The starting design was a 125-residue nanobody, modelled against a largely helical face of 4-carboxymuconolactone decarboxylase from Desulfurella. All structures and outcomes described here were computed, not measured.

Target sequence: MRPNMIKNAHDLILDMEKNFSDINNKSENKGKVFQDFLDEVFKDSHLDAKTKALIGVALSVQKQCKWCITYSVNLALKNGATKEEIHEAGWVAVALGGFSAYTYMQILAKSLNDLTK

Starting nanobody: QVQLQESGGGLVQAGGSLRLSCTTSGFYGSQYDMSWFRQAPGEEREFVGAIDASNGSTYYADSVKGRFTISRDNAKNTFYLQMNSLKTEDTAVYYCAATLVYNRDYYGEDGWAYWGQGTQVTVSS

Folding the sequences together gives this model.
Amino acid sequence: MRPNMIKNAHDLILDMEKNFSDINNKSENKGKVFQDFLDEVFKDSHLDAKTKALIGVALSVQKQCKWCITYSVNLALKNGATKEEIHEAGWVAVALGGFSAYTYMQILAKSLNDLTK
Amino acid sequence: QVQLQESGGGLVQAGGSLRLSCTTSGFYGSQYDMSWFRQAPGEEREFVGAIDASNGSTYYADSVKGRFTISRDNAKNTFYLQMNSLKTEDTAVYYCAATLVYNRDYYGEDGWAYWGQGTQVTVSS
């Protein structure tokens, strides 16, 4: 058996969607309000949605949040970001976050590979 | 959270036409991939067609190609299935479905996170 890597990124995102739907259904308005806020933040504006998604990739690598990285890579692809742009966003996080952010580039690379096969 | 509402189902004579609508709410703009599935009594849900949100490409099951057309009005957050040249075999409950997952296999029902309640289409001979 291979060493345990993260779950396939497609399945992880699908699970997150379903689980957040369940959480939100049990949480009155809290989840809905938060998702409306996210929609407002990530709409095209002075920065387009692609640019904001790439910022999210860099922030998630810096935050070292595996779910956030996979989610952000998915969002960037949905907004037309290239593999090259997504990699570079991750490297910006490494430049400012050092070796610990660098280790999380593994999650970025796996997520990108899974979602673009 | 995403909510899906189908409408437009009903009774139609073979050879006729019908247009189904699916209205979406509570999502990140137009980034959801959308699909139609259908389920006849005693059968499993089967793929009808899908639209890729990133580029607008449409995909269809072989059984409906040339007869069914998928379109989207992003301004209204509405997803359509235009059904022409209907056959009695098209009788089913039609469901719309959605996901944010990039580059998903469209044909399997397990690839879709959100589902509508379904609308009945009945094609009489």
């Amino acid at each position: 058996m291979r060493p345990n890597m993260i779950k396939n990124a497609h399945d992880l995102i699908l699970d997150m969607e379903k689980n957040f739907s369940d959480i939100n259904n049990k949480s009155e308005n809290k989840g809905k309000v938060f998702q409306d806020f996210l929609d407002e933040v990530f709409k095209d504006s002075h920065l387009d949605a692609k640019t904001k998604a790439l910022i999210g990739v860099a922030l998630s690598v810096q935050k070292q949040c595996k779910w956030c990285i996979t989610y952000s890579v998915n969002l960037a692809l949905k907004n037309g970001a290239t593999k090259e742009e997504i990699h570079e966003a991750g490297w910006v996080a490494v430049a400012l976050g050092g070796f610990s952010a660098y280790t999380y580039m593994q999650i970025l690379a796996k997520s990108l590979n899974d979602l673009t096969k | 959270q995403v909510q899906l509402q189908e409408s437009g189902g009903g009774l139609v004579q073979a050879g006729g036409s019908l247009r189904l609508s699916c209205t979406t709410s509570g999502f990140y703009g137009s980034q959801y991939d959308m699909s139609w599935f259908r389920q006849a009594p005693g059968e499993e849900r089967e793929f009808v067609g899908a639209i890729d949100a990133s580029n607008g490409s449409t995909y269809y099951a072989d059984s409906v190609k040339g007869r069914f057309t998928i379109s989207r009005d992003n301004a209204k957050n509405t997803f359509y299935l235009q059904m022409n040249s209907l056959k009695t075999e098209d009788t089913a409950v039609y469901y719309c479905a959605a996901t944010l997952v990039y580059n998903r296999d469209y044909y399997g029902e397990d690839g879709w996170a959100y589902w509508g309640q379904g609308t009945q289409v009945t094609v009489s001979s």

Residues are numbered sequentially along each chain, without an antibody scheme. The binder's CDR3 loop lay across target His10, Ile13, Leu14 and Glu17 and reached Asn74, Leu77 and Lys78 on another helix. CDR1 made polar contacts with target Asp39, Lys78 and Asn79, and the binder's N-terminus hydrogen-bonded to target Gln35. Each candidate was built on the best design so far and compared with it.

## Candidate 1: position 112

The CDR3 substitution p.Trp112Gln underperformed in silico and was dropped. The tryptophan had only grazed target Leu14 and Lys18, yet the variant could not be placed reliably. The large ring may have supported the loop's own shape.

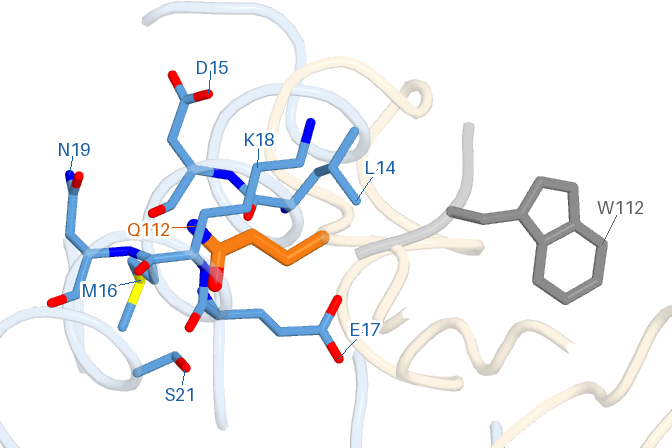
Close-up of p.Trp112Gln on the earlier pose, with the old side chain gray, the new one orange, and target residues including Leu14 and Lys18 blue. The close-ups each come from a single predicted structure, whose polar contacts are dashed; only those that persist from model to model count as bonds in the text.

## Candidate 2: position 27

In CDR1, p.Phe27Arg was computed to be about neutral, so phenylalanine stayed. Its ring had made marginal contact with target Asp39. Arginine could in principle pair with that acid, but no dependable pose emerged to show it.

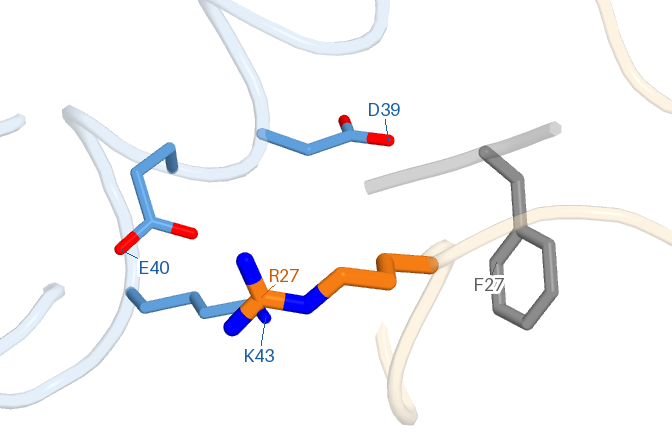
The p.Phe27Arg variant laid onto the earlier pose, near target Asp39, Glu40 and Lys43.

## Candidate 3: position 28

Next door, p.Tyr28Leu was computed to be unfavorable and was set aside. The tyrosine had formed a backbone hydrogen bond with target Asp39, while the variant's placement was uncertain. Leucine offers the same backbone, which suggests that the ring mattered.

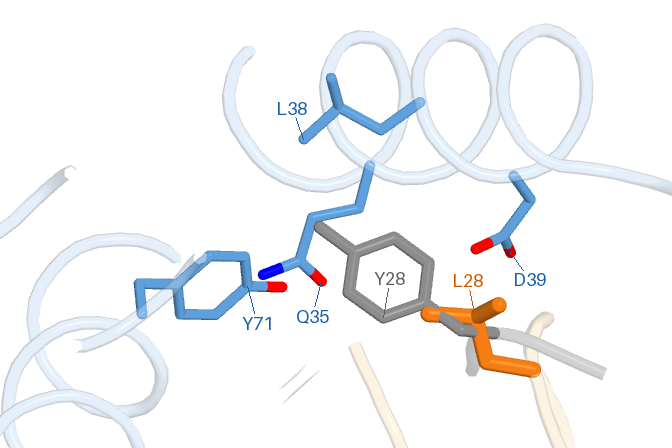
The p.Tyr28Leu variant on the earlier pose, beside target Gln35, Asp39 and Tyr71.

## Candidate 4: position 55

With p.Asn55Arg in CDR2, the candidate outperformed the starting design in silico and became the best design so far. The asparagine had no consistent partner, and the arginine merely brushed target Lys50 and Asn79. The pose shifted, however: binder Gln1 and Ser30 gained hydrogen bonds to target Ser21 and Asp39, respectively, and binder Gln31 settled against target Leu75. The benefit may have come from this repositioning.

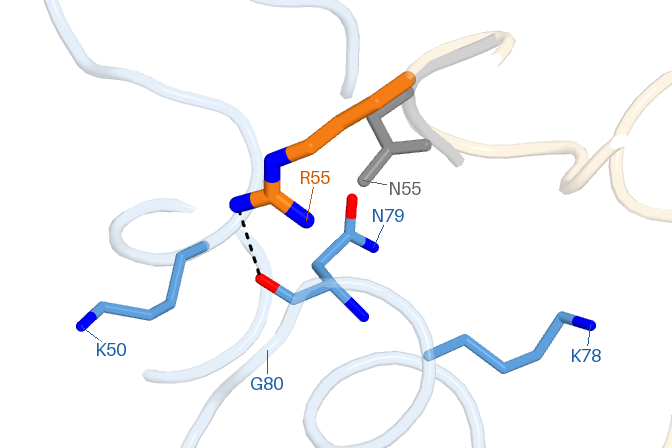
The p.Asn55Arg site near target Lys50 and Asn79, with the old binder laid onto the new pose.

## Candidate 5: positions 32 and 54

The pair p.Tyr32Leu + p.Ser54Ala was computed to be favorable, and both were carried forward. In CDR1, leucine gave up the tyrosine's hydrogen bond and packing with target Glu17. In CDR2, serine had bonded to the backbone of target Lys78 and rested against Asn79, whereas alanine only skimmed them.

Binder Val2 now engaged target Glu17, and binder Phe27 met target Ser21, although losses included the salt bridge from binder Asp33 to target Lys78. Removing the tyrosine perhaps made room around Glu17, but neither substitution was tested alone.

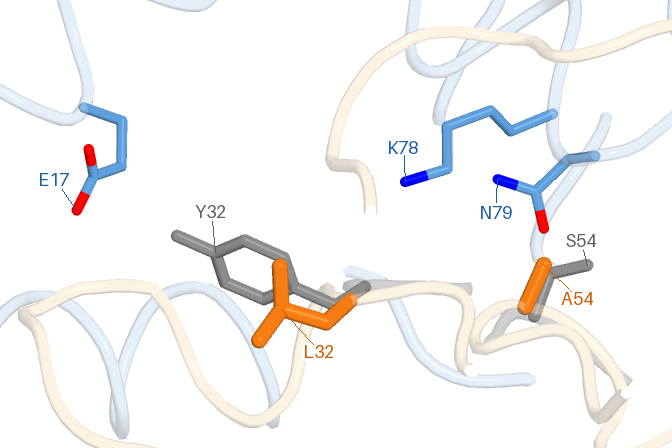
Close-up of p.Tyr32Leu + p.Ser54Ala with target Glu17, Lys78 and Asn79.

## Candidate 6: positions 26 and 28

The CDR1 combination p.Gly26Arg + p.Tyr28Phe outperformed the best design so far in silico and replaced it. Glycine had made little contact, while arginine hydrogen-bonded to target Asn29 and lay along Lys32. Phenylalanine kept the tyrosine's place against target Glu17, Phe20 and Gln35 and added a backbone hydrogen bond to Gln35. Longer reach, a better seated ring, or both could explain the gain.

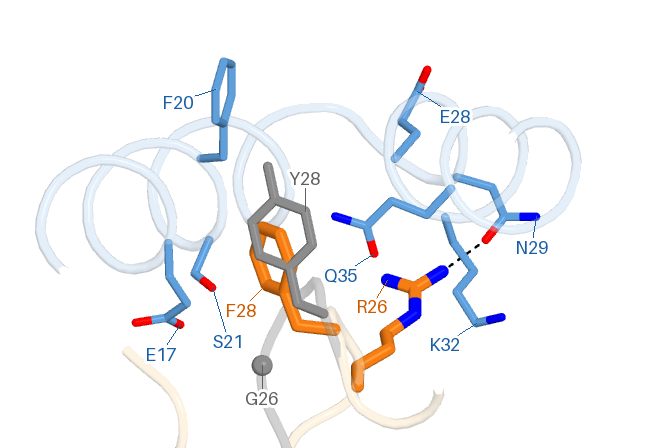
The substitutions p.Gly26Arg + p.Tyr28Phe among target Phe20, Asn29, Lys32 and Gln35.

## Candidate 7: position 26

The substitution p.Arg26Asn was computed to be strongly unfavorable, and arginine was retained. The shorter side chain left target Asn29 and Lys32 and bonded to Glu17 instead. Binder Val2 lost its own backbone bond to that glutamate, and binder Phe27 changed partners. Arginine's length therefore seemed important for holding CDR1 in place.

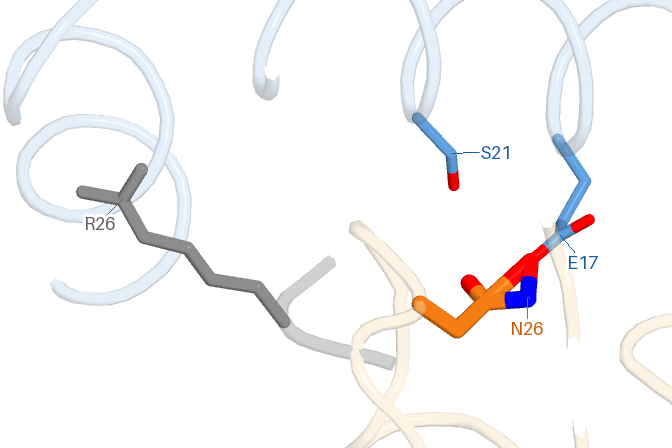
The p.Arg26Asn site beside target Glu17 and Ser21, with the old binder laid onto the new pose.

## Candidate 8: position 33

A candidate carrying p.Asp33Tyr in CDR1 underperformed in silico and was not kept. Aspartate had been only loosely in touch with target Lys78, and tyrosine pressed against it. A negative charge near that lysine was possibly worth more than the added packing.

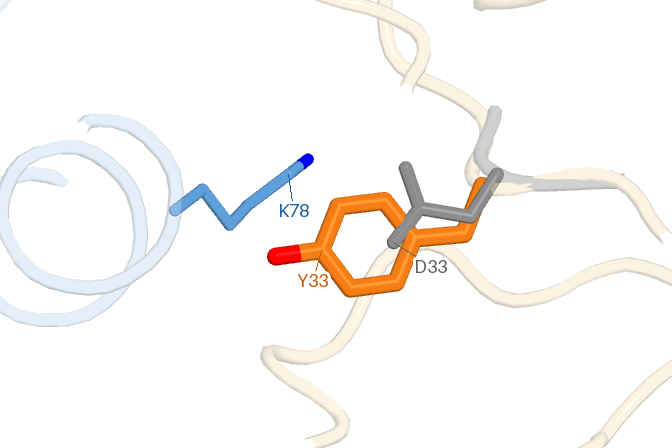
Close-up of p.Asp33Tyr next to target Lys78.

## Candidate 9: positions 28 and 30

Together, p.Phe28His + p.Ser30Asn underperformed by a wide margin in silico and were discarded. The more polar histidine lost the phenylalanine's seat against target Glu17, Phe20 and Gln35, and asparagine failed to keep the serine's hydrogen bond to target Asp39. Either CDR1 loss could have been responsible. Binder Asp33 regained its salt bridge to target Lys78, evidently without compensating.

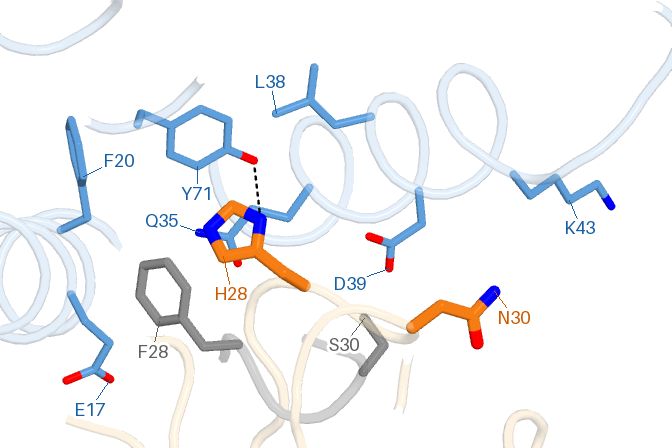
The pair p.Phe28His + p.Ser30Asn with target Glu17, Phe20, Gln35 and Asp39.

## Candidate 10: position 28

On its own, p.Phe28Leu was computed to be highly unfavorable, so phenylalanine remained. Of the ring's contacts with target Glu17, Phe20 and Gln35, leucine kept just a faint touch on Gln35. Leucine had now fallen short of both tyrosine and phenylalanine, suggesting that this patch needed a broad, flat ring and that hydrophobicity was not enough.

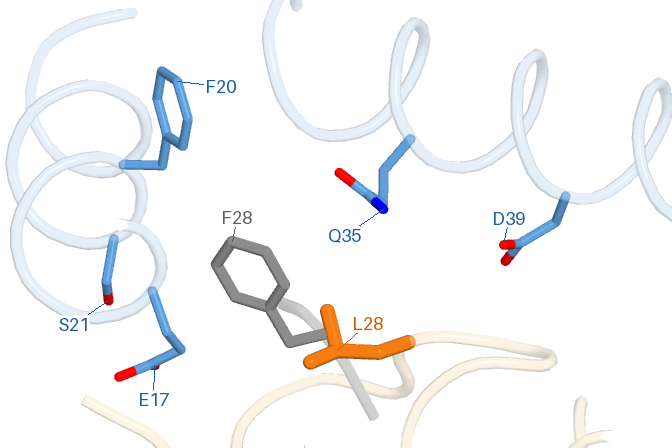
The p.Phe28Leu substitution facing target Glu17, Phe20 and Gln35.

## Candidate 11: position 102

In CDR3, p.Tyr102Asn underperformed severely in silico and was rejected. Both residues made a backbone hydrogen bond to target Asn74 and lay against Leu77 and Lys78, so the local contacts did not explain the result. Farther away, binder Arg26 swapped target Asn29 for Glu17 and Ser21, and binder Val2 lost its bond to target Glu17. Losing the ring may have altered how the whole nanobody sat.

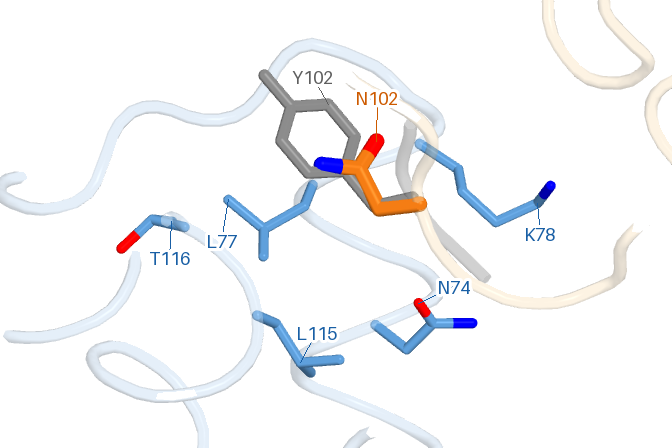
Close-up of p.Tyr102Asn with target Asn74, Leu77 and Lys78.

## Candidate 12: positions 54 and 55

The CDR2 pair p.Ala54Gly + p.Arg55Thr was computed to be very unfavorable, and neither was kept. Glycine loosened the alanine's contact with target Asn79. Threonine leaned on that asparagine but lost a salt bridge that the arginine had by then formed with target Asp44. Binder Arg26 again turned from target Asn29 to Glu17. Lost charge and extra flexibility were both plausible causes.

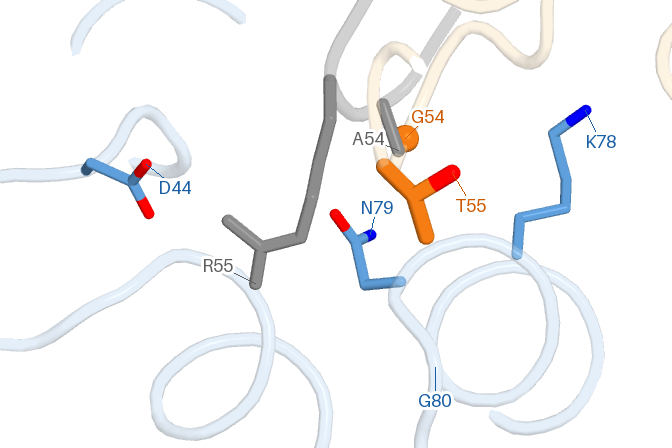
The substitutions p.Ala54Gly + p.Arg55Thr near target Asp44, Lys78 and Asn79.

## Candidate 13: positions 29 and 101

Combining p.Gly29Ala + p.Val101Ile gave a candidate that underperformed in silico and went no further. Neither residue at CDR1 position 29 held a lasting target contact, and in CDR3 isoleucine met target His10, Ile13 and Leu14 just as valine had. Binder Val2 and Arg26 lost their respective hydrogen bonds to target Glu17 and Asn29, so added bulk at either site may have disturbed the fit.

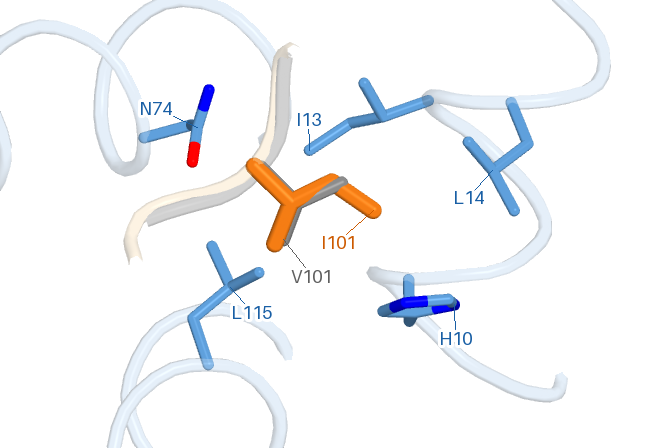
The p.Val101Ile substitution against target His10, Ile13 and Leu14.

## Candidate 14: positions 27 and 31

In CDR1, p.Phe27Tyr + p.Gln31Tyr was computed to be unfavorable and was dropped. Binder Phe27 had come to lie across target Asn24, Asn25, Lys32 and Gln35, of which tyrosine kept Asn24 and Lys32. Binder Tyr31 preserved the backbone bond to target Lys78 and added packing with Asp39 and Leu75, but binder Phe28 lost its backbone bond to target Gln35. The effects of the two substitutions could not be separated.

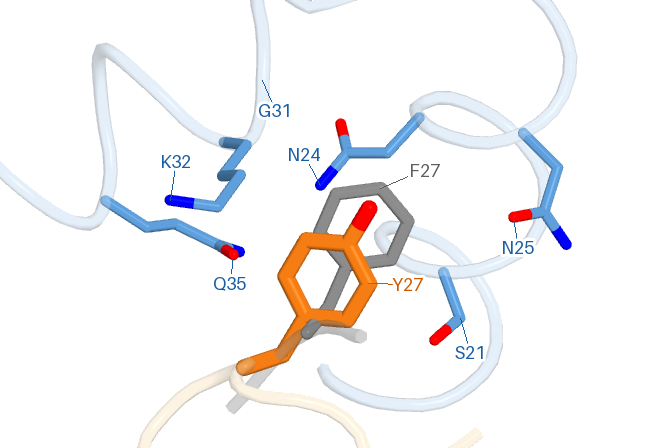
Close-up of p.Phe27Tyr among target Asn24, Asn25, Lys32 and Gln35.

## Candidate 15: positions 28 and 104

The candidate with p.Phe28Gln + p.Arg104Asn greatly underperformed in silico, leaving the best design so far unchanged. Glutamine found no stable contact where the ring had met target Glu17, Phe20 and Gln35. In CDR3, arginine had hydrogen-bonded to the backbone of target Thr116 and Lys117, which asparagine scarcely reached. The result fitted a need for a ring at binder position 28, though both losses may have counted.

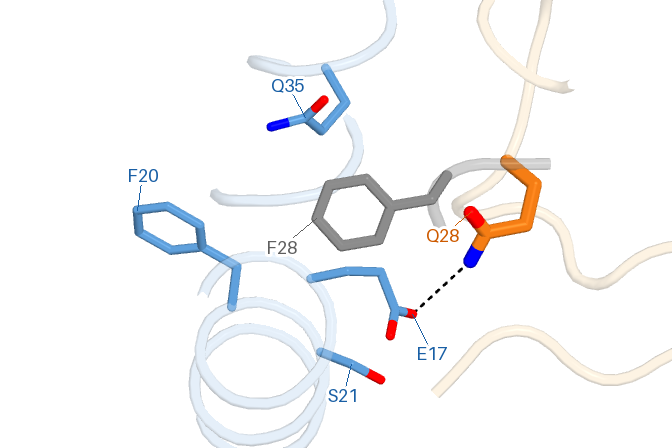
The p.Phe28Gln site with target Glu17, Phe20, Ser21 and Gln35.

## Candidate 16: position 102

Removing a hydroxyl through p.Tyr102Phe was computed to be unfavorable, and tyrosine stayed. Contacts with target Asn74, Leu77 and Lys78 were unchanged and offered no explanation. Since phenylalanine cost less than asparagine had, both the ring and its hydroxyl probably contributed.

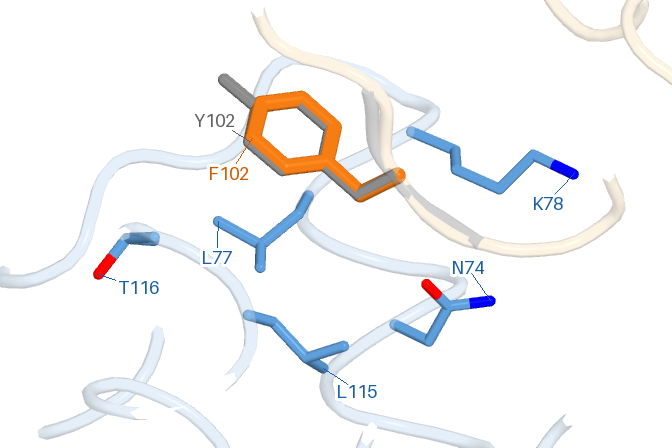
The p.Tyr102Phe substitution beside target Asn74, Leu77 and Lys78.

## Candidate 17: position 113

With p.Ala113Asp in CDR3, the candidate outperformed the best design so far in silico and was kept. Alanine had rested against target Leu14. Aspartate held that contact and also reached target His10 with packing and a hydrogen bond, while binder Val101 drew away from target Leu14. A carboxylate is a good acceptor for a histidine NH, which likely explained the gain.

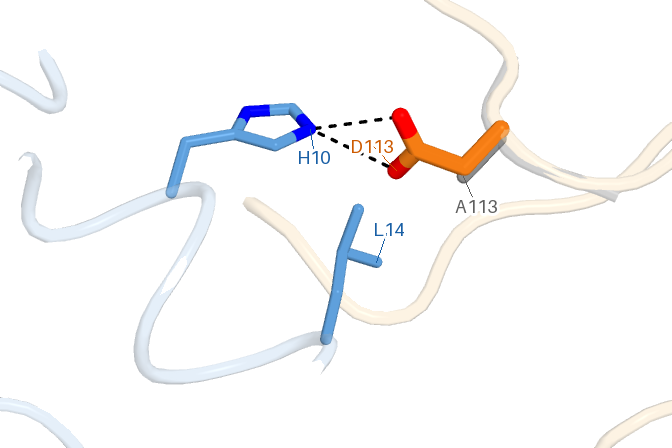
Close-up of p.Ala113Asp with target His10 and Leu14.

## The resulting design

Candidate 17 was the best overall, carrying p.Gly26Arg + p.Tyr28Phe + p.Tyr32Leu + p.Ser54Ala + p.Asn55Arg + p.Ala113Asp. It far outperformed the starting design in silico, and its interface was predicted with confidence.

Final nanobody: QVQLQESGGGLVQAGGSLRLSCTTSRFFGSQLDMSWFRQAPGEEREFVGAIDAARGSTYYADSVKGRFTISRDNAKNTFYLQMNSLKTEDTAVYYCAATLVYNRDYYGEDGWDYWGQGTQVTVSS

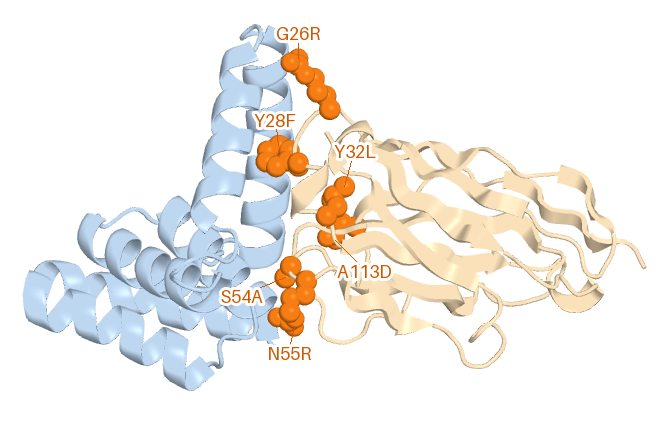
The whole final complex, with the target pale blue, the binder pale orange, and side chains that differ from the start as orange spheres.

## What this target wants from a binder

In CDR1, the predictions favored a long arginine at position 26 reaching target Asn29, and phenylalanine at 28 against target Glu17, Phe20, Ser21 and Gln35. Between them, binder Phe27 covered target Asn24, Asn25, Lys32 and Gln35, although arginine had been tolerated there in the starting design. Binder Ser30 supplied a hydrogen bond to target Asp39.

In CDR3, they favored tyrosine at 102 against target Leu77 and Lys78, tryptophan at 112, and aspartate at 113 beside target His10. Binder Val101 met target His10 and Ile13, and binder Arg104 reached target Thr116. Binder Val2, Leu100 and Tyr114 gathered around target Glu17, while backbone hydrogen bonds tied CDR3 to target Asn74 and Lys78. Arginine was also preferred at CDR2 position 55, perhaps for its effect on the pose, whereas binder Leu32 and Ala54 were supported only as a pair.

The predictions argued against leucine at binder position 28, and probably against histidine or glutamine there too. They also disfavored asparagine at 26 or 102, phenylalanine at 102, glutamine at 112 and tyrosine at 33. Extra contact did not by itself mean improvement, and many of the poorest candidates disturbed the arrangement of binder Arg26 and Phe27, even when the substitution lay in another loop.